# Reshaping an antibody against monooxygenase YcnE

We start with an antibody Fv modelled against the monooxygenase YcnE from Bacillaceae, numbering residues sequentially along each chain.

Target: MLVLHAFFKVDPNQREEYLGHARQVMEGSKAEEGCNSYHLYEDTLVPNAFVMVEEWKDAAALEYHFGTAHYKAFKEATVGMVVEPPQLVKYEVARKI

Starting design: VH: EVQLQESGPSLVKPSQTLSLTCSVTGDAKKVYRFSWIRKFPGNKLEYMGYIYAYDPKYYHPSLKSRISITRDTSKNQHYLQLSSVTTEDTATYYCANTSSGYWGEGTLVTVSA VL: DIVLTQSPATLSVTPGDSVSLSCRASQSVQKFLHWYQQKSHESPRLLIKYAKKLASGIPSRFSGSGSGTDFTLSINSVETEDFGMYFCQQRLSKVITFGGGTKLEIK

This is the structural model for those sequences.
Amino acid sequence: MLVLHAFFKVDPNQREEYLGHARQVMEGSKAEEGCNSYHLYEDTLVPNAFVMVEEWKDAAALEYHFGTAHYKAFKEATVGMVVEPPQLVKYEVARKI
Amino acid sequence: EVQLQESGPSLVKPSQTLSLTCSVTGDAKKVYRFSWIRKFPGNKLEYMGYIYAYDPKYYHPSLKSRISITRDTSKNQHYLQLSSVTTEDTATYYCANTSSGYWGEGTLVTVSA
Amino acid sequence: DIVLTQSPATLSVTPGDSVSLSCRASQSVQKFLHWYQQKSHESPRLLIKYAKKLASGIPSRFSGSGSGTDFTLSINSVETEDFGMYFCQQRLSKVITFGGGTKLEIK
């Protein structure tokens, strides 16, 4: 089981456009067989700092996700909306208690 | 590649509605925000507002009662309408997109009796 | 509205000189400030994003610095193609505003 955190620093002037695209990728991703969960959160102390918190069945499921049309559409649309490249952090889960 | 081109009348009479078209050529799927910006005589720039591919719209508060930005997705065109114009609306009008930083060539509109 | 004040209004230089253009905001815009160039008879061109980030295809002689209220555009060794108008733009607020511009002209 993999947990992925994708961090985004969104241009304040494009917040609503970013959230629209984020909603679409969350809907597509939640429909994937290998997706256990997929949620967007915002830092309450830092406006427009977001993290996509994702849980994937295994590495194959995550690799499939990166090849989907909805993921590619999100990445293409939001590349101009972020102040810097998104930071991805992956965790291999030893045990969920 | 994406290109933006403004078109419309170069002369408008006071109290009429200014109507401009922004035509988008090239890969239109990569253009999500369409902004209108004008440059007054003396080089002052004013951000007028925008329309986004998935809605929302934004209008500058000083123009909100007179401005309309709309689109026709079948024609890859975006439109600016500014009602009740005065000589103070004389400017070069640009359409632009924020993701590429590209602006159209601009079109000079003169408001004169 | 956030007011951007650019100085000087006009800067006369010889090609090869290095110059700095100032933009001051009426309140903090953090790093959400862009710089544009507009040459005679051309559309504006994006030079610098987010105070410091060079836009795609822009020569490395251009650089940006600052945050909060005070920002600088620097041109190291001005070339003849660099003469024209330079504008700053803030995008922290939904009401996007521009500075009054600096004209860079040949001495």
């Amino acid at each position: 089981m993999l947990v992925l955190h994708a961090f985004f620093k969104v241009d304040p002037n494009q917040r609503e456009e970013y959230l629209g695209h984020a909603r679409q990728v969350m809907e597509g991703s939640k429909a994937e067989e290998g997706c256990n969960s997929y949620h967007l959160y915002e830092d309450t102390l830092v406006p427009n700092a977001f993290v996509m918190v994702e849980e994937w069945k295994d590495a194959a499921a995550l690799e499939y996700h990166f090849g989907t049309a909805h993921y590619k559409a999100f990445k293409e649309a939001t590349v101009g909306m972020v102040v810097e490249p998104p930071q991805l952090v992956k965790y291999e889960v030893a045990r969920k208690i | 590649e994406v290109q933006l081109q403004e078109s419309g009348p170069s002369l408008v009479k006071p109290s009429q509605t200014l109507s401009l078209t922004c035509s988008v050529t090239g890969d239109a799927k990569k253009v999500y925000r369409f902004s209108w910006i004008r440059k007054f005589p003396g080089n002052k720039l004013e951000y007028m507002g925008y329309i986004y591919a998935y809605d929302p719209k934004y209008y500058h508060p000083s123009l909100k009662s007179r401005i309309s930005i709309t689109r026709d997705t079948s024609k890859n065109q975006h439109y600016l309408q500014l009602s009740s114009v005065t000589t103070e609306d004389t400017a070069t009008y640009y359409c632009a997109n924020t993701s590429s930083g590209y602006w159209g060539e601009g079109t000079l509109v003169t408001v004169s009796a | 509205d956030i007011v951007l004040t650019q100085s000087p209004a006009t800067l006369s230089v010889t090609p090869g000189d290095s110059v700095s253009l100032s933009c001051r905001a009426s309140q903090s815009v953090q790093k959400f400030l862009h710089w544009y160039q507009q040459k005679s008879h051309e559309s504006p061109r994006l030079l610098i994003k987010y105070a410091k980030k060079l836009a795609s295809g822009i020569p490395s002689r251009f650089s940006g610095s600052g945050s909060g209220t005070d920002f600088t555009l620097s041109i190291n060794s001005v070339e003849t193609e660099d003469f024209g108008m330079y504008f700053c733009q803030q995008r922290l607020s939904k009401v996007i505003t521009f500075g009054g511009g600096t004209k860079l002209e040949i001495k």

The light chain covers target Asp11, Pro12, Asn13 and Val83, while the heavy chain reaches helical residues including Glu17, His21 and Glu76. All structures and binding outcomes here are computational estimates, and none has been measured. Each candidate is compared with the parent sequence, the best design so far.

## Heavy-chain Tyr50Glu/Thr98Arg, light-chain Arg91Ser

Tyr50 hydrogen-bonds to target Glu17, Thr98 has no steady contact, and Arg91 salt-bridges target Asp11 while lying against Asn13. The candidate is predicted to bind far worse. No reliable placement emerges, plausibly because it loses a salt bridge and puts an acid beside Glu17.

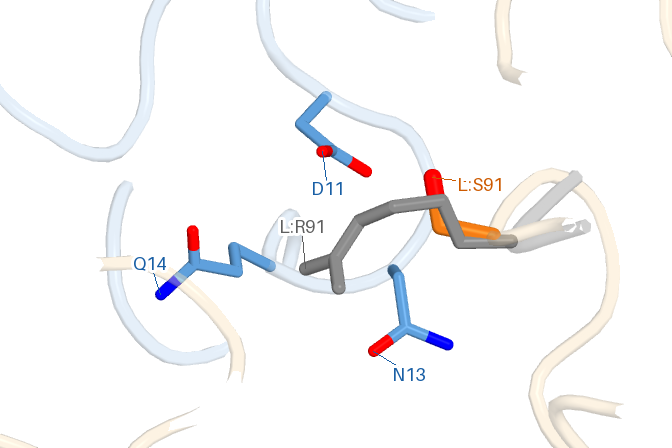
Light-chain Arg91Ser is overlaid on the parent pose near target Asp11, Asn13 and Gln14, with the old side chain gray, the new one orange and target residues blue. Each close-up shows one of several predicted models, with close polar atoms joined by dashes; the text follows the consensus of the predictions, so the two can differ.

## Light-chain Phe32Leu/Arg91Trp/Ser93Asp

Phe32 rests on target Pro12, Arg91 pairs with Asp11, and Ser93's backbone hydrogen-bonds to Asn13. These changes are predicted to be strongly deleterious. The pose becomes uncertain; removing a positive charge and adding a negative one near Asp11 may be responsible.

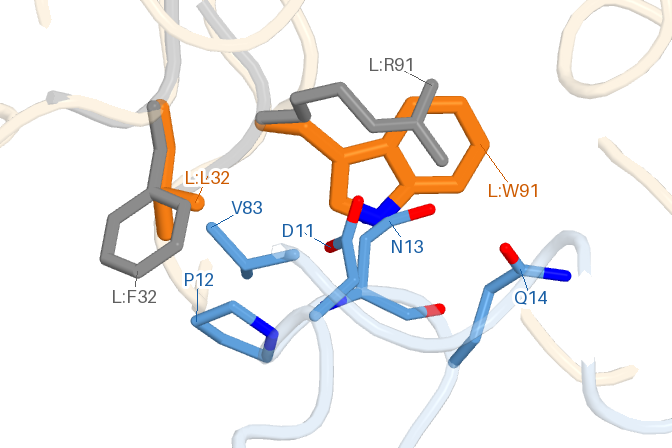
Light-chain Arg91Trp/Phe32Leu is overlaid on the parent pose near target Asp11, Pro12 and Asn13.

## Heavy-chain Tyr52Lys, light-chain Lys31Glu/Ser93Lys

Tyr52 lies against target Glu17 and Met81 and hydrogen-bonds to His21. Lys31 grazes target Val83, and Ser93 holds Asn13 through its backbone. Predicted binding is much worse. Without a dependable model, we cannot single out a cause.

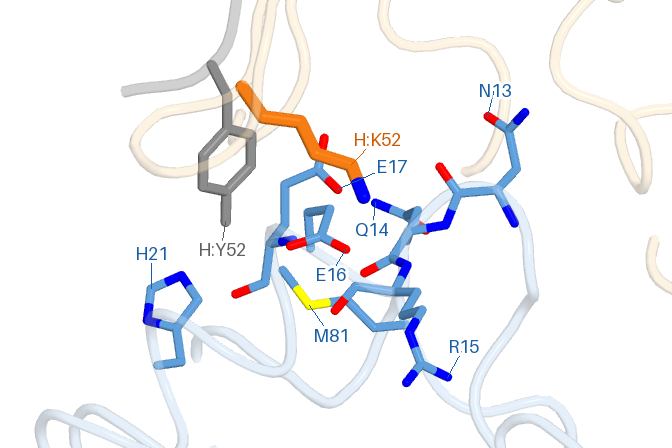
Heavy-chain Tyr52Lys is overlaid on the parent pose near target Glu17, His21 and Met81.

## Light-chain Ile96Glu

Ile96, in the third light-chain loop, sits against target Asn13. This change is predicted to be deleterious. No convincing pose remains, perhaps because a carboxylate is costly to bury where a hydrocarbon sat, particularly facing an acidic patch.

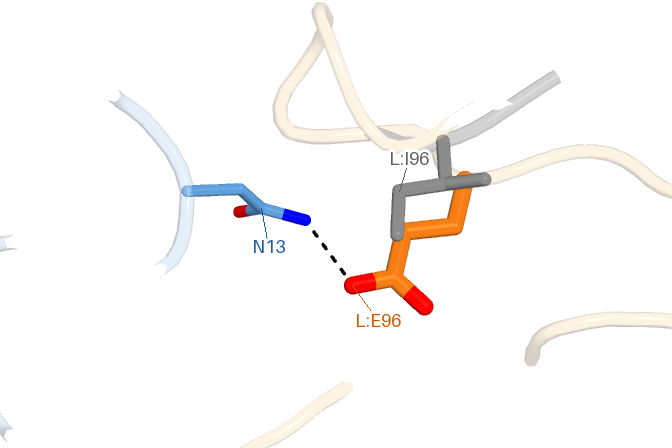
Light-chain Ile96Glu is shown beside target Asn13.

## Heavy-chain Arg33Ser/Tyr52Lys, light-chain Lys53Ile

Arg33 hydrogen-bonds to target Asn13's side chain and backbone and salt-bridges Glu17. Tyr52 touches target Glu17, His21 and Met81, while Lys53 brushes Val83. Together, the changes are predicted to be highly deleterious. The antibody finds no clear position; serine may be too short to reach Asn13, though the other changes could also contribute.

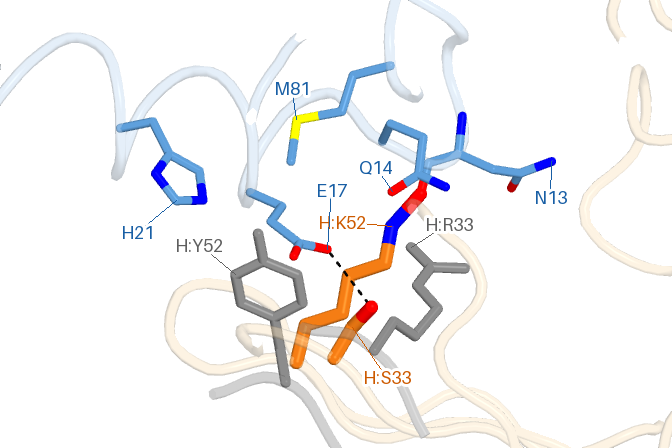
Heavy-chain Tyr52Lys/Arg33Ser is shown near target Asn13, Glu17 and His21.

## Heavy-chain Pro56Lys

Pro56, in the second heavy-chain loop, makes no lasting target contact. Its replacement is predicted to be beneficial, and the candidate becomes the parent sequence. Lys56 lands near target Arg23, a like charge, so the contacts do not explain the gain. Removing proline may let the loop relax.

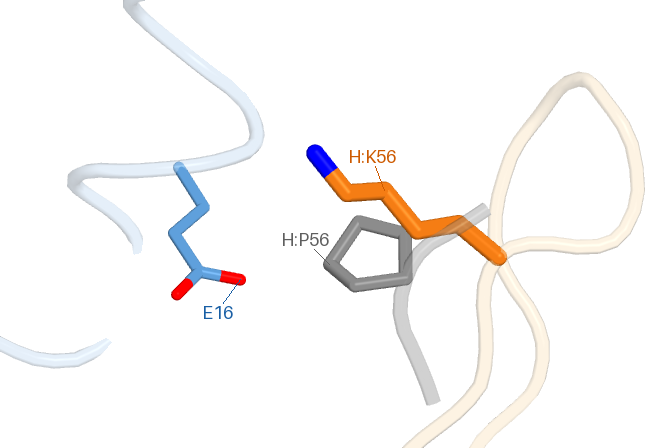
Heavy-chain Pro56Lys is shown with target Glu16.

## Heavy-chain Ala53Ser/Tyr54Phe, light-chain Leu92Ala

Ala53 has no steady contact, Tyr54 hydrogen-bonds to target Gln24, and Leu92 leans on target Pro12. This candidate is predicted to bind better, so all three changes carry forward.

Ser53 still has no partner, Phe54 rests against Gln24, and Ala92 only skims Pro12. Light-chain Lys94 gains a backbone hydrogen bond to target Asn13. A smaller residue at 92 may let that loop settle closer, although no change is tested alone.

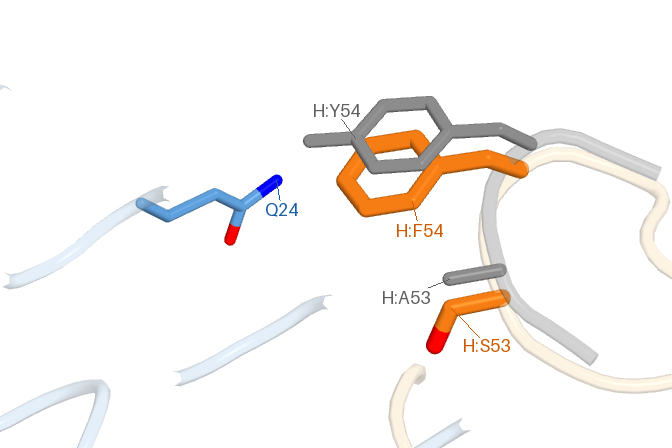
Heavy-chain Tyr54Phe/Ala53Ser is shown with target Gln24.

## Heavy-chain Ser100Arg

Ser100, in the third heavy-chain loop, has no regular contact with the target. The change is predicted to be neutral, and the parent sequence stays. Arginine just reaches target Val79, while heavy-chain Ser99 loses a hydrogen bond to target Gln14, so the extra length seems to buy little.

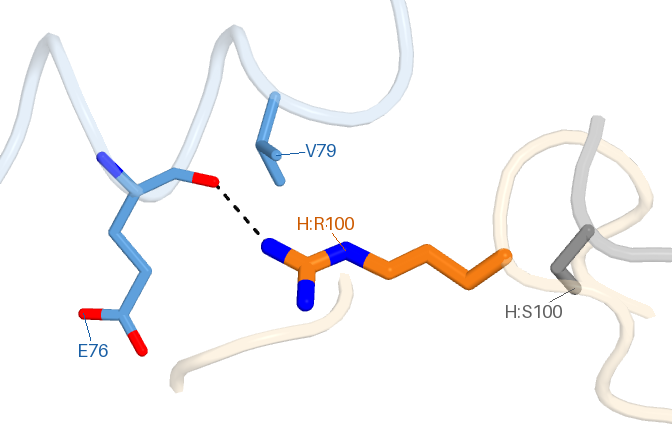
Heavy-chain Ser100Arg is shown near target Glu76 and Val79.

## Heavy-chain Tyr50Trp, light-chain Tyr50Leu/Ile96Leu

Heavy-chain Tyr50 now only grazes target Glu17. Light-chain Tyr50 hydrogen-bonds to target Asp11 and lies against both it and Val83, while Ile96 touches Asn13. The combination is predicted to bind far worse. Its placement is unresolved, but leucine cannot supply tyrosine's hydrogen bond to Asp11, which may contribute.

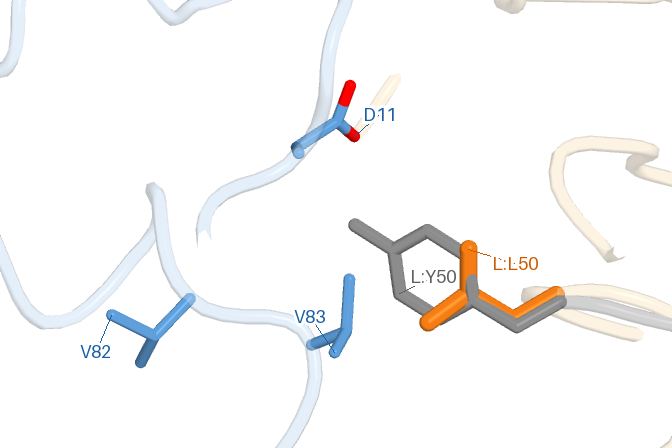
Light-chain Tyr50Leu is overlaid on the parent pose near target Asp11, Val82 and Val83.

## Heavy-chain Tyr50Leu, light-chain Arg91Glu/Ala92Phe

Tyr50 and Ala92 lightly touch target Glu17 and Pro12, respectively, and Arg91 salt-bridges Asp11. We see a strongly deleterious prediction. No trustworthy pose forms, and glutamate would probably repel Asp11. Serine, tryptophan and glutamate at 91 all accompany large predicted losses, though always alongside other changes.

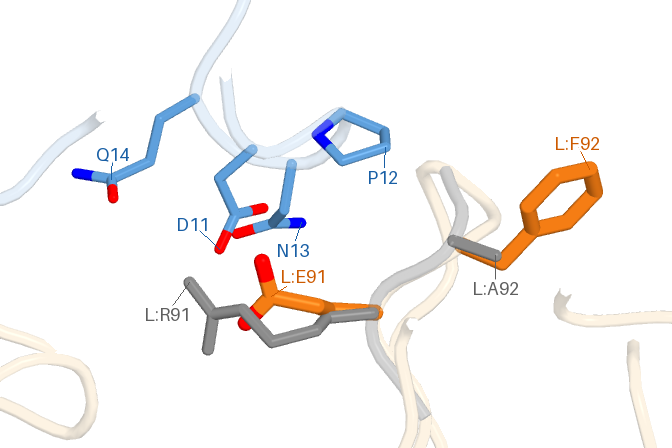
Light-chain Arg91Glu/Ala92Phe is overlaid on the parent pose near target Asp11, Pro12 and Asn13.

## Heavy-chain Tyr52Ser/Ser100Arg, light-chain Lys52Thr

Tyr52 covers target Glu17, His21 and Met81, hydrogen-bonding to His21. Neither Ser100 nor Lys52 has a steady contact. The set is predicted to be beneficial and gives us a new parent sequence.

Ser52 hardly reaches Glu17, but heavy-chain Ser53 now hydrogen-bonds to it through both backbone and side chain, and Phe54 settles against it. Arg100 hydrogen-bonds to target Glu76's backbone, while Thr52 makes no steady contact. Heavy-chain Arg33 loses its salt bridge to Glu17, and Ser99 its bond to target Gln14.

Since Ser100Arg alone is neutral, shrinking Tyr52 may help by making room for its neighbours, which a long lysine might not do. That remains an inference.

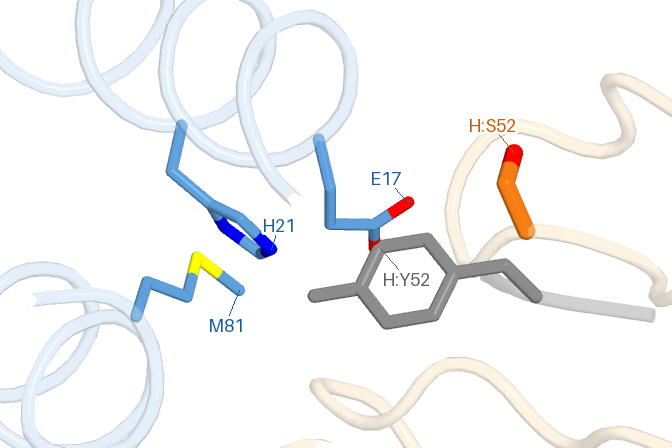
Heavy-chain Tyr52Ser is shown near target Glu17, His21 and Met81.

## Heavy-chain Arg33Gln

Arg33 now hydrogen-bonds only to target Asn13, at its side chain and backbone. Glutamine is predicted to be neutral and is not adopted.

It keeps both bonds and touches target Glu17, adding a hydrogen bond from its own backbone. Heavy-chain Lys56 meets target Glu16, and Ser99 trades packing on Gly80 for hydrogen bonds to Gln14 and Gly80's backbone. Light-chain Ser93 loses its bond to Asn13. Here, hydrogen bonding appears to matter more than charge.

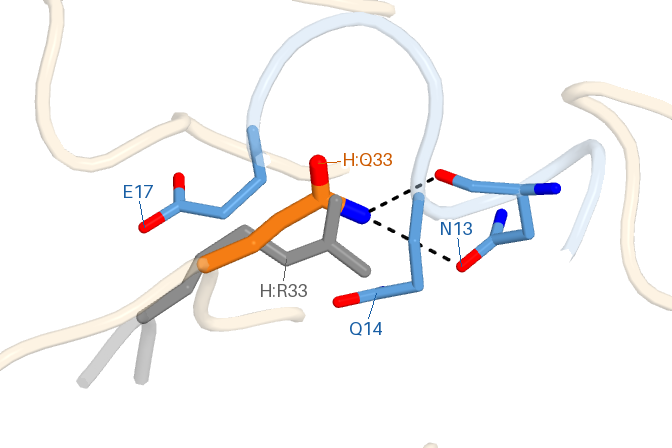
Heavy-chain Arg33Gln is shown near target Asn13, Gln14 and Glu17.

## Heavy-chain Phe54Trp

Phe54 lies across target Glu17, Gly20, His21 and Gln24. With tryptophan, the antibody is predicted to bind worse. The larger ring covers the same residues, but heavy-chain Ser53 loses both hydrogen bonds to Glu17, even as Arg33 regains its salt bridge. The added bulk probably nudges the loop out of position.

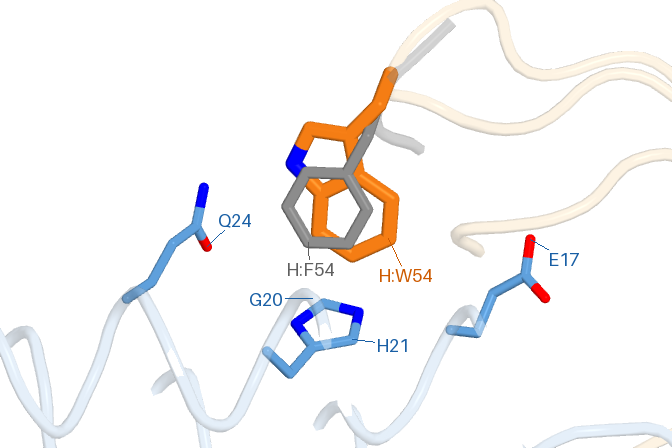
Heavy-chain Phe54Trp is shown against target Glu17, Gly20, His21 and Gln24.

## Heavy-chain Val31Trp, light-chain Phe32Met/Ala92Pro

Val31 has no stable contact, while Phe32 rests on target Pro12 and Ala92 brushes it. A large drop in binding is predicted. The pose is unreliable; losing the aromatic ring, constraining the loop with proline or crowding by tryptophan could each contribute.

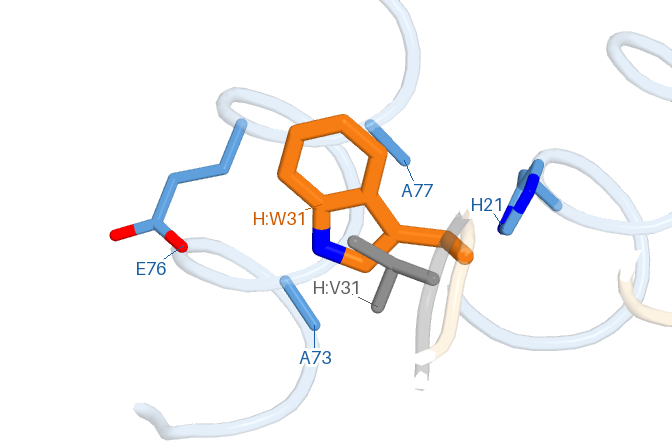
Heavy-chain Val31Trp is shown near target His21, Ala73, Glu76 and Ala77.

## Heavy-chain Ser53Leu/Phe54Ser, light-chain Lys53Gln

Ser53 hydrogen-bonds to target Glu17 and His21, and Phe54 covers the same helix. Light-chain Lys53 now salt-bridges target Glu84 and hydrogen-bonds to Val83's backbone. The candidate is predicted to bind much worse. It has no well-defined pose, plausibly because a hydroxyl, a ring and a charge disappear together.

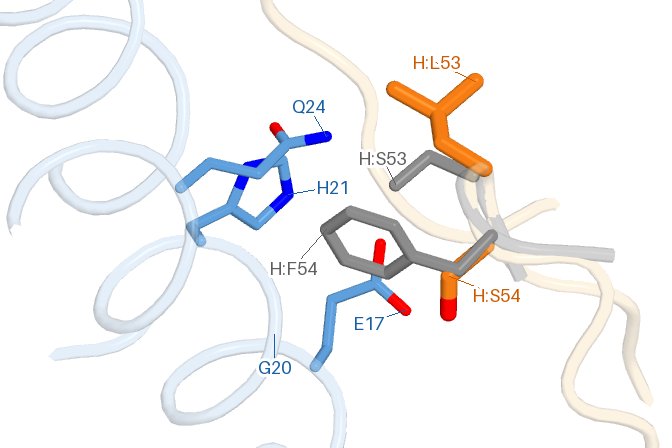
Heavy-chain Phe54Ser/Ser53Leu is overlaid on the parent pose near target Glu17, Gly20, His21 and Gln24.

## Light-chain Phe32Tyr

Phe32 sits on target Pro12. The prediction for tyrosine is neutral, leaving the parent sequence unchanged. The ring keeps its contact, and heavy-chain Arg100 gains a salt bridge to target Glu76 without evident benefit. Either ring seems to suit the proline.

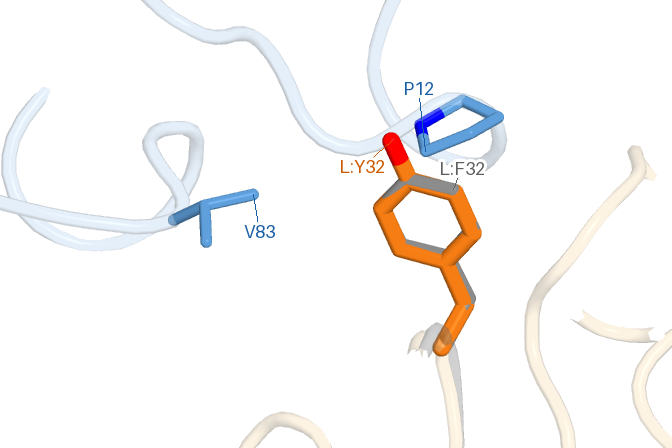
Light-chain Phe32Tyr is shown near target Pro12 and Val83.

## The resulting design

The best design carries heavy-chain Tyr52Ser/Ala53Ser/Tyr54Phe/Pro56Lys/Ser100Arg and light-chain Lys52Thr/Leu92Ala. It is predicted to bind far better than the start, with a confidently modelled interface.

Final design: VH: EVQLQESGPSLVKPSQTLSLTCSVTGDAKKVYRFSWIRKFPGNKLEYMGYISSFDKKYYHPSLKSRISITRDTSKNQHYLQLSSVTTEDTATYYCANTSRGYWGEGTLVTVSA VL: DIVLTQSPATLSVTPGDSVSLSCRASQSVQKFLHWYQQKSHESPRLLIKYATKLASGIPSRFSGSGSGTDFTLSINSVETEDFGMYFCQQRASKVITFGGGTKLEIK

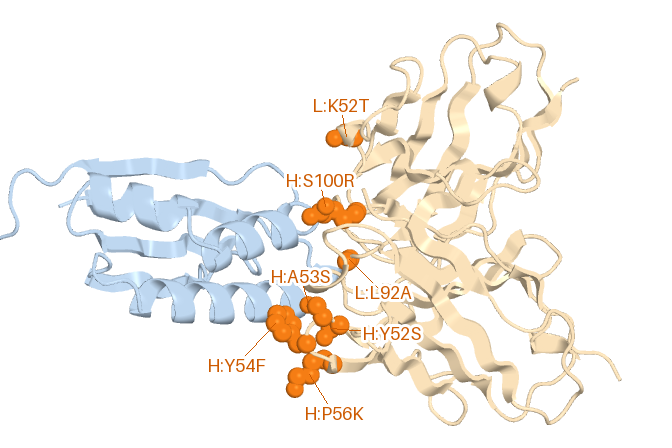
The final complex shows the target in pale blue, the antibody in pale orange and the changed side chains as orange spheres.

## What this target wants

On the light chain, the predictions favor Arg91 and Tyr50 against target Asp11, an aromatic ring at 32 over Pro12, and Lys53 beside Glu84. Target Asn13 is best served by hydrophobic Ile96, backbone hydrogen bonds from Ser93 and Lys94, and a long donor, arginine or glutamine, at heavy-chain 33.

On the heavy chain, they favor small Ser52, a Ser53 that hydrogen-bonds to target Glu17 and His21, Phe54 along that helix, and lysine over proline at 56. Ser99 and Arg100 complete the interface at target Gln14, Gly80 and Glu76.

They disfavor glutamate at light-chain 96 and tryptophan at heavy-chain 54. Less certainly, because those changes come in groups, they argue against replacing light-chain Arg91, stripping the rings from light-chain 32 and 50 or heavy-chain 54, and placing acids near target Asp11 or Glu17.